Nanobody variants against an anticodon-binding domain-containing protein

A phenylalanine sits on a loop of our target, with an aspartate on either side of it. The target is an anticodon-binding domain-containing protein from Actinomycetota, and the binder is a nanobody of 119 residues. All the structures and binding outcomes here were computed, not measured.

The target sequence: MVYLFCHNLLPYVIEPAAGLTRSLMAFMVDAYTEDEAPNAKAGVDKRTVLKLDPRLSPVKVAGLPLSRNSDLSPKARDLAAQLRQWWNVDFDDAQAIGKRYRRQDEIGTPFCVTVDFDSPDDNAVTVRERDTMAQERVSIDKVKEYLGGKLLGC

The starting nanobody: EVQLVESGGGLVQPGGSLRLSCAASGFKFSYYDMSWVRQAPGKGLEWVATIYSDGDEIDYVDSVKGRFTISRDNAKKSLYLQMNSLRAEDTAVYYCAKYTYYGEEIESRGQGTLVTVSS

Here is the predicted structure of the unmutated complex.
Amino acid sequence: MVYLFCHNLLPYVIEPAAGLTRSLMAFMVDAYTEDEAPNAKAGVDKRTVLKLDPRLSPVKVAGLPLSRNSDLSPKARDLAAQLRQWWNVDFDDAQAIGKRYRRQDEIGTPFCVTVDFDSPDDNAVTVRERDTMAQERVSIDKVKEYLGGKLLGC
Amino acid sequence: EVQLVESGGGLVQPGGSLRLSCAASGFKFSYYDMSWVRQAPGKGLEWVATIYSDGDEIDYVDSVKGRFTISRDNAKKSLYLQMNSLRAEDTAVYYCAKYTYYGEEIESRGQGTLVTVSS
């Protein structure tokens, strides 16, 4: 029996290669979701999100700055690099923060950690959960433990 | 207390120009995305333009592209809208709007300034 491990994303071993391709497509179709999120234009947008089981997500965490600048982007890049010791972690400082979240939602990243203007003062980041878009403030010292609990052995 | 005070509205002929200003106080202005929204008589609120806190990105509604320019001065805690080539359909009350910290939705707006484009 072969199953997916979070830290070691072993490929499924499926005897016929056509079966692997069809299984992946079934997971993608099942995970593909459109829901609604507030937009910056005083309305709501449809949000495209790939609600994959975290064990199947190619990227587990994205490290993001709230704003691209010389103070926040390096800190977010450093945090992403630190978390890469345990998971496949992306870094993205392109465009606005909302567009960064949408890009991660579209590829199924279950969590984003955001370094913002308050982070130097409180030594904390905001963790955003993909499916609910809920955000929680988490100390940088505890972020690895927090994500470990949420990723359930991933 | 968040305060947003718009000014610069008035009566102008079609093809004319106006520059709107918004003085902001009660929050760390440079941390927040800002926008202009407008409401024409008898109509709902329409988004016009957004300038993001990083200063590099700006979005406009299609109907004003090439005619309107949004800008900000973080040192003066001020937001601006330069409106050129004004048309009758630009007649509205224009509001300065502040987003939530993470930029997901409008959290506050001012009292507005009236722009009338009329012969």

Numbering runs sequentially along each chain, not by an antibody scheme. In the starting model, binder Tyr31 and Tyr101 lay against that phenylalanine, target Phe117, while acidic residues of the binder's CDR2 loop paired with target Arg68 and Lys99.

If Tyr102Leu were made in the binder's CDR3, the prediction said, binding would be severely compromised. The tyrosine had rested against target Leu66, Tyr101, Thr114 and Thr126 and hydrogen-bonded to Asp116 and Thr126. With leucine, the nanobody could not be placed reliably. Perhaps a branched, nonpolar side chain fitted this partly polar surface poorly.

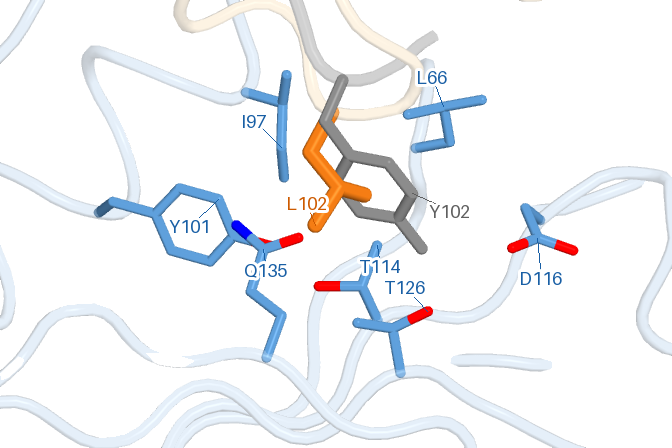
Tyr102Leu, with the old side chain gray, the new one orange and target residues blue, including Tyr101, Asp116 and Thr126. Here and below, any dashes link polar atoms that lie close in one sampled model; only those that persist from model to model count as bonds in the text.

Checked in silico, Glu104Asp in CDR3 looked like a wash, and it was not kept. The glutamate had hydrogen-bonded to target Gln135, whereas the shorter aspartate only grazed target Pro38 and Asn39. Binder Glu57 also lost its salt bridge to target Lys99. The contacts did not explain why these losses cost so little.

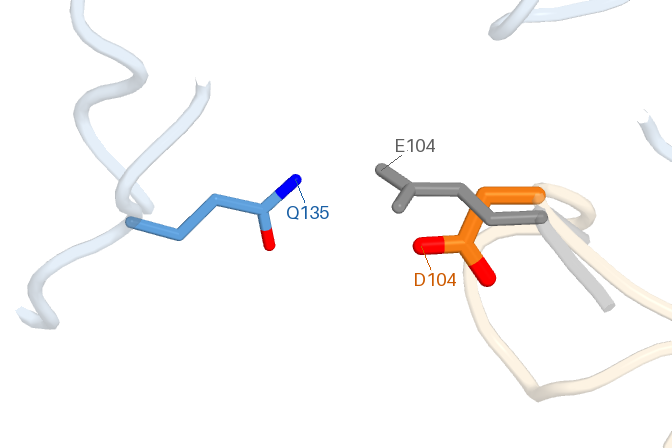
Glu104Asp beside target Gln135.

The Gly103Ala variant was predicted to bind far worse. This CDR3 glycine had only brushed target Ala40, yet alanine left no trustworthy model of the complex. The loop may have needed the clearance or backbone freedom that glycine allows.

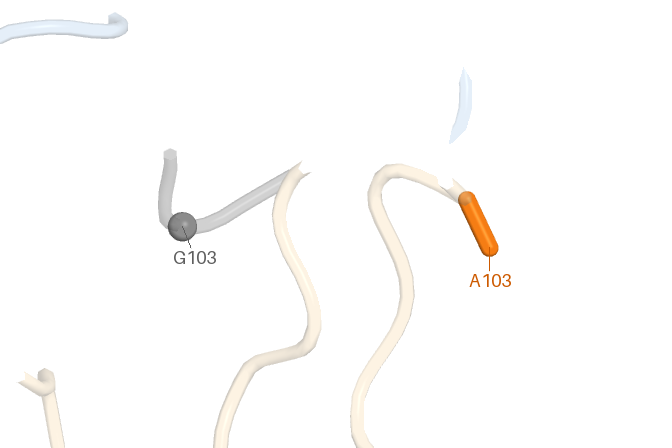
Gly103Ala laid onto the earlier design's pose, with no target residue close enough to draw.

The Tyr102Asn variant showed greatly reduced predicted binding. Asparagine can form hydrogen bonds, but it is much shorter than the tyrosine that had reached target Asp116 and Thr126, and no dependable arrangement emerged. Polarity alone apparently did not make a suitable replacement.

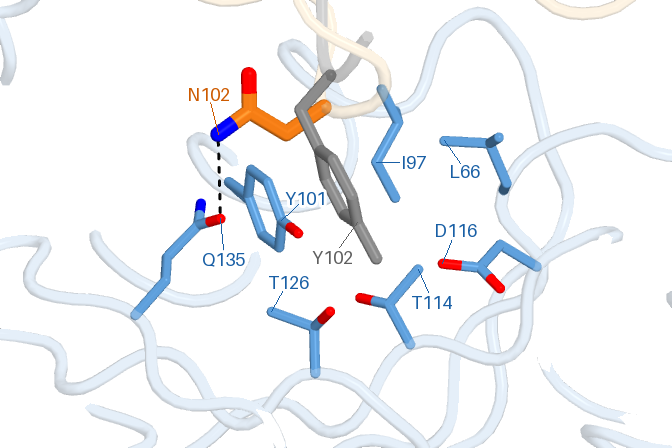
Tyr102Asn with target residues including Thr114, Asp116 and Thr126.

Glu57Asp was set against the best design so far, still the starting one, and its predicted binding was superior. Like the glutamate, this CDR2 aspartate lay against target Gln95, hydrogen-bonded to the backbone of Ala96 and formed a salt bridge with Lys99. The contacts therefore did not explain the gain, though a shorter side chain may give up less freedom on binding. The edit was carried forward.

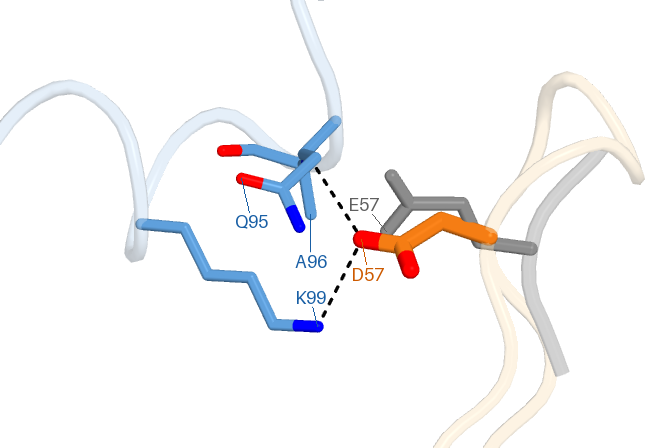
Glu57Asp with target Gln95, Ala96 and Lys99.

It was Tyr102Leu that came next, now in the Asp57 design, and computed binding worsened sharply. Here too the tyrosine had hydrogen-bonded to target Asp116 and Thr126, and leucine left the nanobody's position uncertain. The CDR2 edit had not made it tolerable.

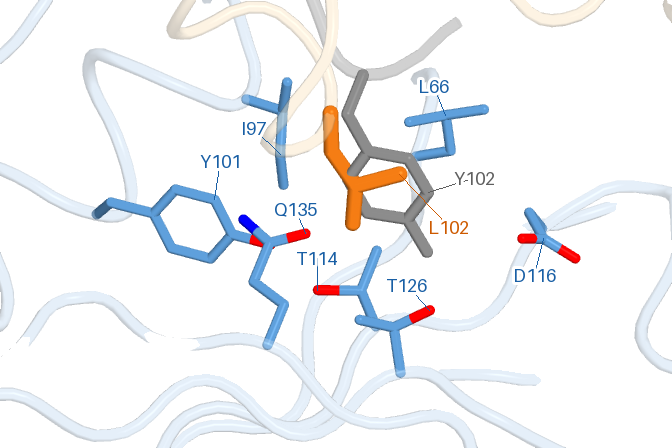
Tyr102Leu with target residues including Leu66, Asp116 and Thr126.

If Tyr31Met were made in CDR1, binding would be expected to suffer badly. The tyrosine had leaned on target Phe117, and the methionine variant found no convincing placement. Methionine is hydrophobic, but its flexible chain may have been a poor substitute for one flat ring meeting another.

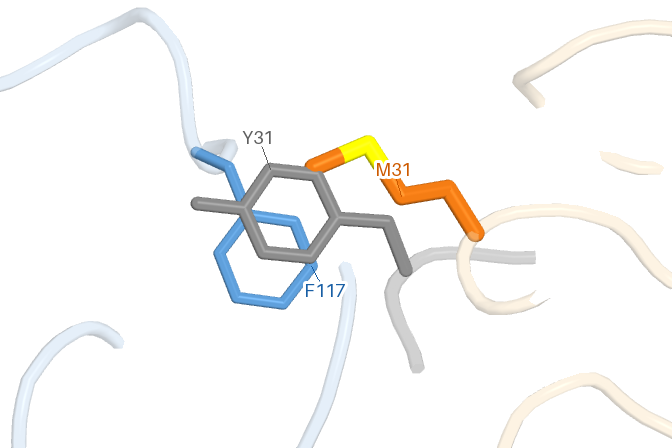
Tyr31Met beside target Phe117.

Checked computationally, Tyr52Asp in CDR2 looked like an upgrade. Both side chains touched target Ala96, and the contact changes came elsewhere. Binder Tyr102 gained contact with target Tyr101 and Gln135, and binder Glu104 with target Tyr101. Hydrogen bonds were lost from binder Ser53 to target Ser67 and from binder Tyr101 to the backbone of target Asp118. The added negative charge plausibly suited a patch bearing target Arg68 and Lys99, and the resettling of CDR3 may have helped. Asp52 joined Asp57 in the best design so far.

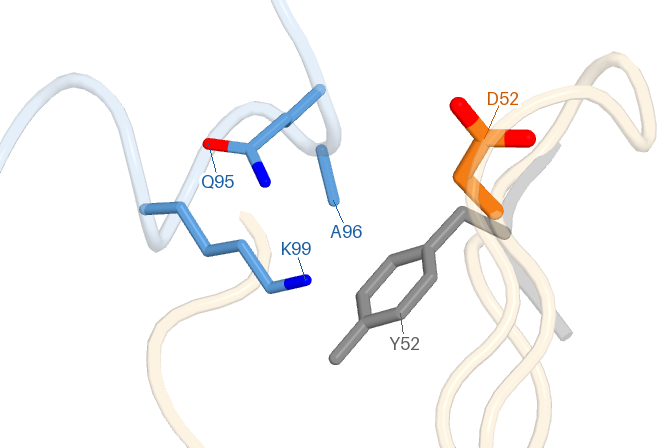
Tyr52Asp with target Gln95, Ala96 and Lys99.

The Tyr101Leu variant bound worse, by prediction. This tyrosine in the binder's CDR3 had covered target Leu66, Asp116 and Phe117 and hydrogen-bonded to the Phe117 backbone. Leucine retained only the Leu66 contact, presumably because it lacked both the ring's reach and its hydroxyl.

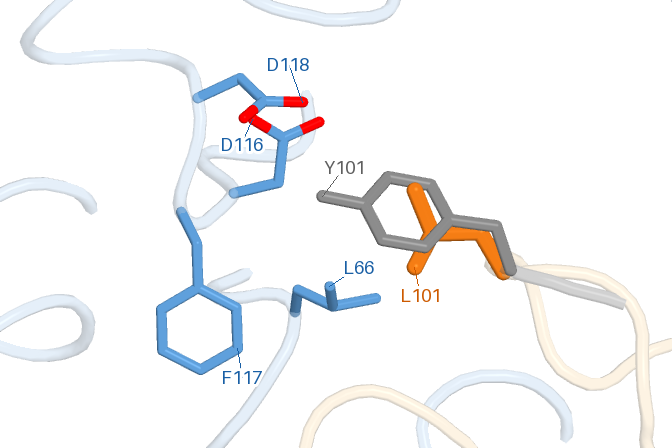
Binder Tyr101Leu with target Leu66, Asp116, Phe117 and Asp118.

The Asp56Pro variant showed reduced binding in the model. In the best design so far, this CDR2 aspartate hydrogen-bonded to target Asn69. Proline rested against target Arg68 instead, and binder Asp54 gained a hydrogen bond to that arginine's backbone. These gains seemingly did not repay the loss of a charged, hydrogen-bonding group, and proline may also have constrained the loop.

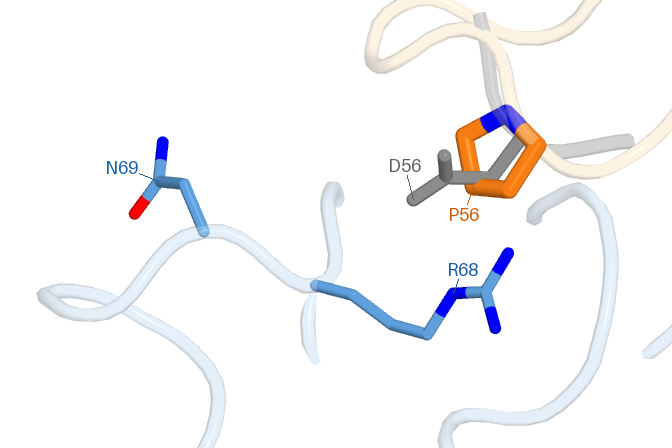
Asp56Pro with target Arg68 and Asn69.

Set against the best design so far, Gly103Tyr was far inferior in predicted binding. The glycine had skimmed target Ala40, Ile97 and Gly98, and with tyrosine the complex could not be modelled with any certainty. Since even alanine had fared badly, this spot in CDR3 may have had little tolerance for any side chain.

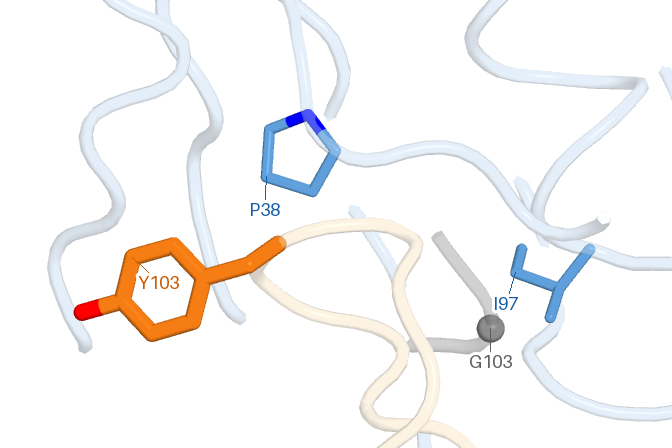
Gly103Tyr laid onto the earlier design's pose, with target Pro38 and Ile97.

It was Ser53Leu, in CDR2, that followed, and predicted binding improved. The serine had made only glancing contact with target Ser67, whereas leucine reached target Phe117. Binder Val37 also met target Ala42, and binder Asp54 touched target Ser67 and hydrogen-bonded to the Arg68 backbone, although binder Tyr102 let go of target Leu66. Covering more of the phenylalanine with a nonpolar side chain was a likely source of the gain. Leu53 was kept alongside Asp52 and Asp57.

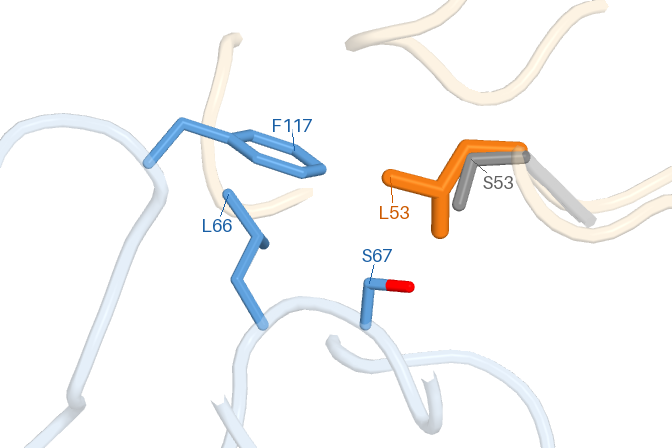
Ser53Leu with target Leu66, Ser67 and Phe117.

If Asp59Trp were made in CDR2, binding would be heavily compromised, according to the calculation. The aspartate had formed a salt bridge with target Lys99, and the tryptophan variant gave no reliable complex. Lost charge, added bulk or both could have been responsible.

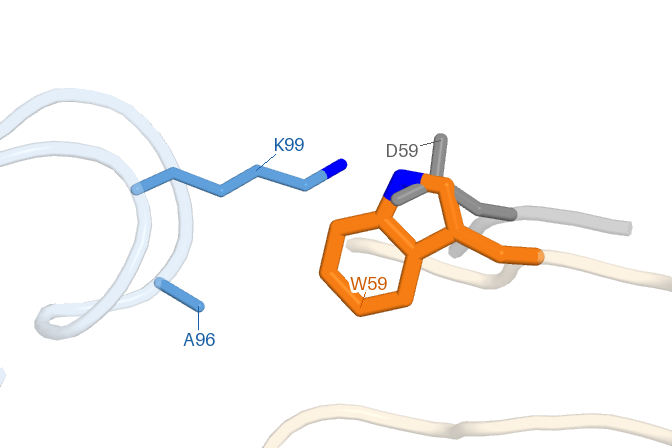
Asp59Trp with target Ala96 and Lys99.

Checked in silico, Tyr102Gly came out about even, and it was not adopted. The tyrosine's contacts with target Tyr101, Thr114, Asp116, Thr126 and Gln135 gave way to a hydrogen bond between the backbones of the glycine and target Gly98. Binder Lys28 gained a salt bridge to target Asp118, while binder Tyr31 hydrogen-bonded to that aspartate and touched target Leu66. In exchange, binder Val37 left target Ala42, and target Phe117 lost its contact with binder Leu53 and its hydrogen bond from binder Tyr101. Glycine may have allowed a compensating rearrangement that leucine and asparagine did not, though those were tried in earlier designs.

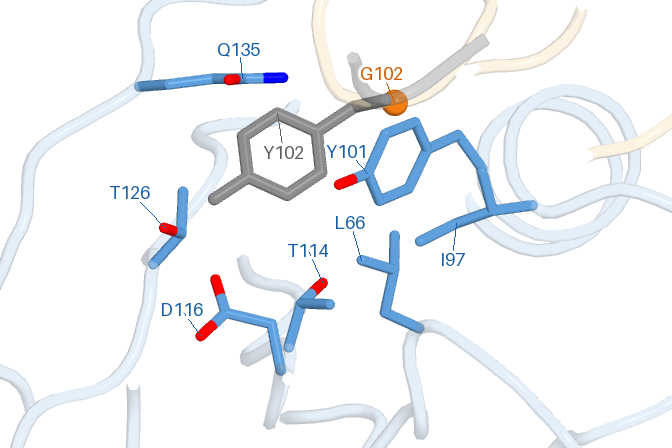
Tyr102Gly with target residues including Tyr101, Asp116, Thr126 and Gln135.

The Asp33Met variant was predicted to bind worse. This CDR1 aspartate had scarcely reached target Ala96 and Ile97, and methionine settled against Ala96. Binder Ile106 gained a backbone hydrogen bond with target Asn39, while binder Glu104 lost one with target Ala40 and moved away from the like charge of target Asp105. These mixed changes offered no clear explanation, although the larger side chain may have displaced CDR3.

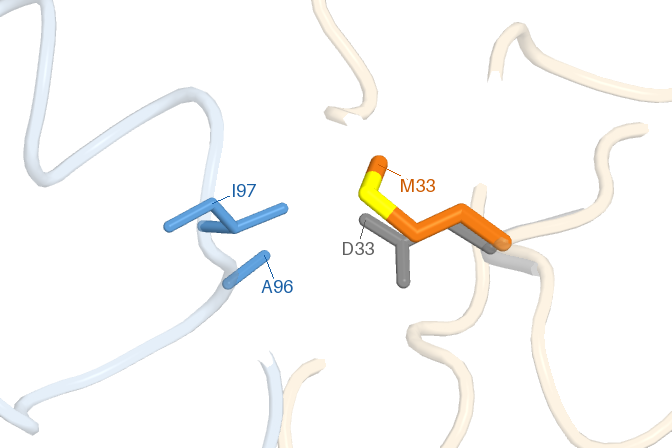
Asp33Met with target Ala96 and Ile97.

The Asp33Ser variant showed essentially unchanged computed binding and was left aside. Serine gave up the aspartate's faint contacts, and binder Asp57 drew closer to target Ala96 and Lys99. The charge at position 33 thus seemed dispensable, which pointed toward bulk as methionine's problem.

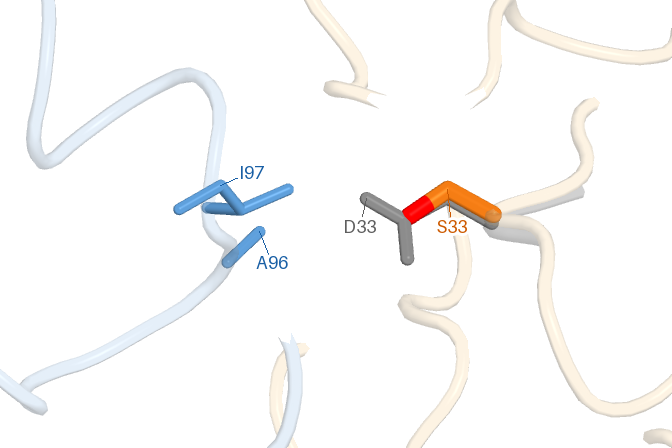
Asp33Ser with target Ala96 and Ile97.

The best design overall was Tyr52Asp/Ser53Leu/Glu57Asp. It was predicted to bind far better than the start, and its interface was modelled with confidence.

Its sequence: EVQLVESGGGLVQPGGSLRLSCAASGFKFSYYDMSWVRQAPGKGLEWVATIDLDGDDIDYVDSVKGRFTISRDNAKKSLYLQMNSLRAEDTAVYYCAKYTYYGEEIESRGQGTLVTVSS

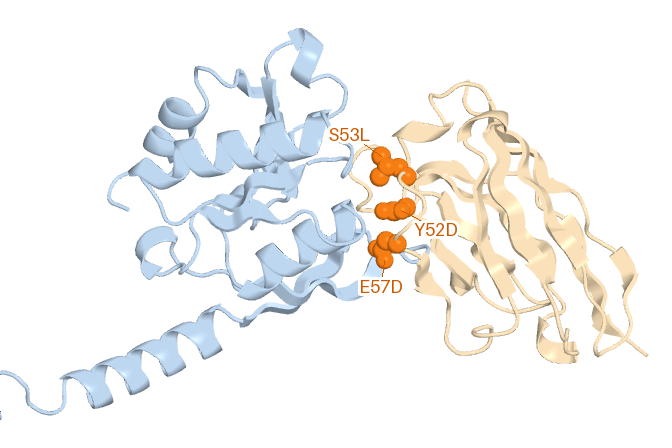
The whole final complex, with the target pale blue, the binder pale orange and the Tyr52Asp/Ser53Leu/Glu57Asp side chains as orange spheres.

So what did this target want from a binder? The predictions favored an acidic CDR2, with binder Asp52, Asp54 and Asp56 pairing with target Arg68 in the final model, and binder Asp57 and Asp59 with target Lys99. Around target Phe117 they favored aromatic and nonpolar cover, from tyrosines at binder positions 31 and 101 and leucine at 53. In CDR3 they favored glycine at 103 and a tyrosine at 102 reaching target Asp116 and Thr126, although glycine there did about as well through different contacts.

In the binder, the predictions tolerated serine at 33 and aspartate at 104. They argued against leucine or asparagine at 102, a side chain at 103, methionine at 31 or 33, leucine at 101, and trading the acids at 56 and 59 for proline and tryptophan, respectively.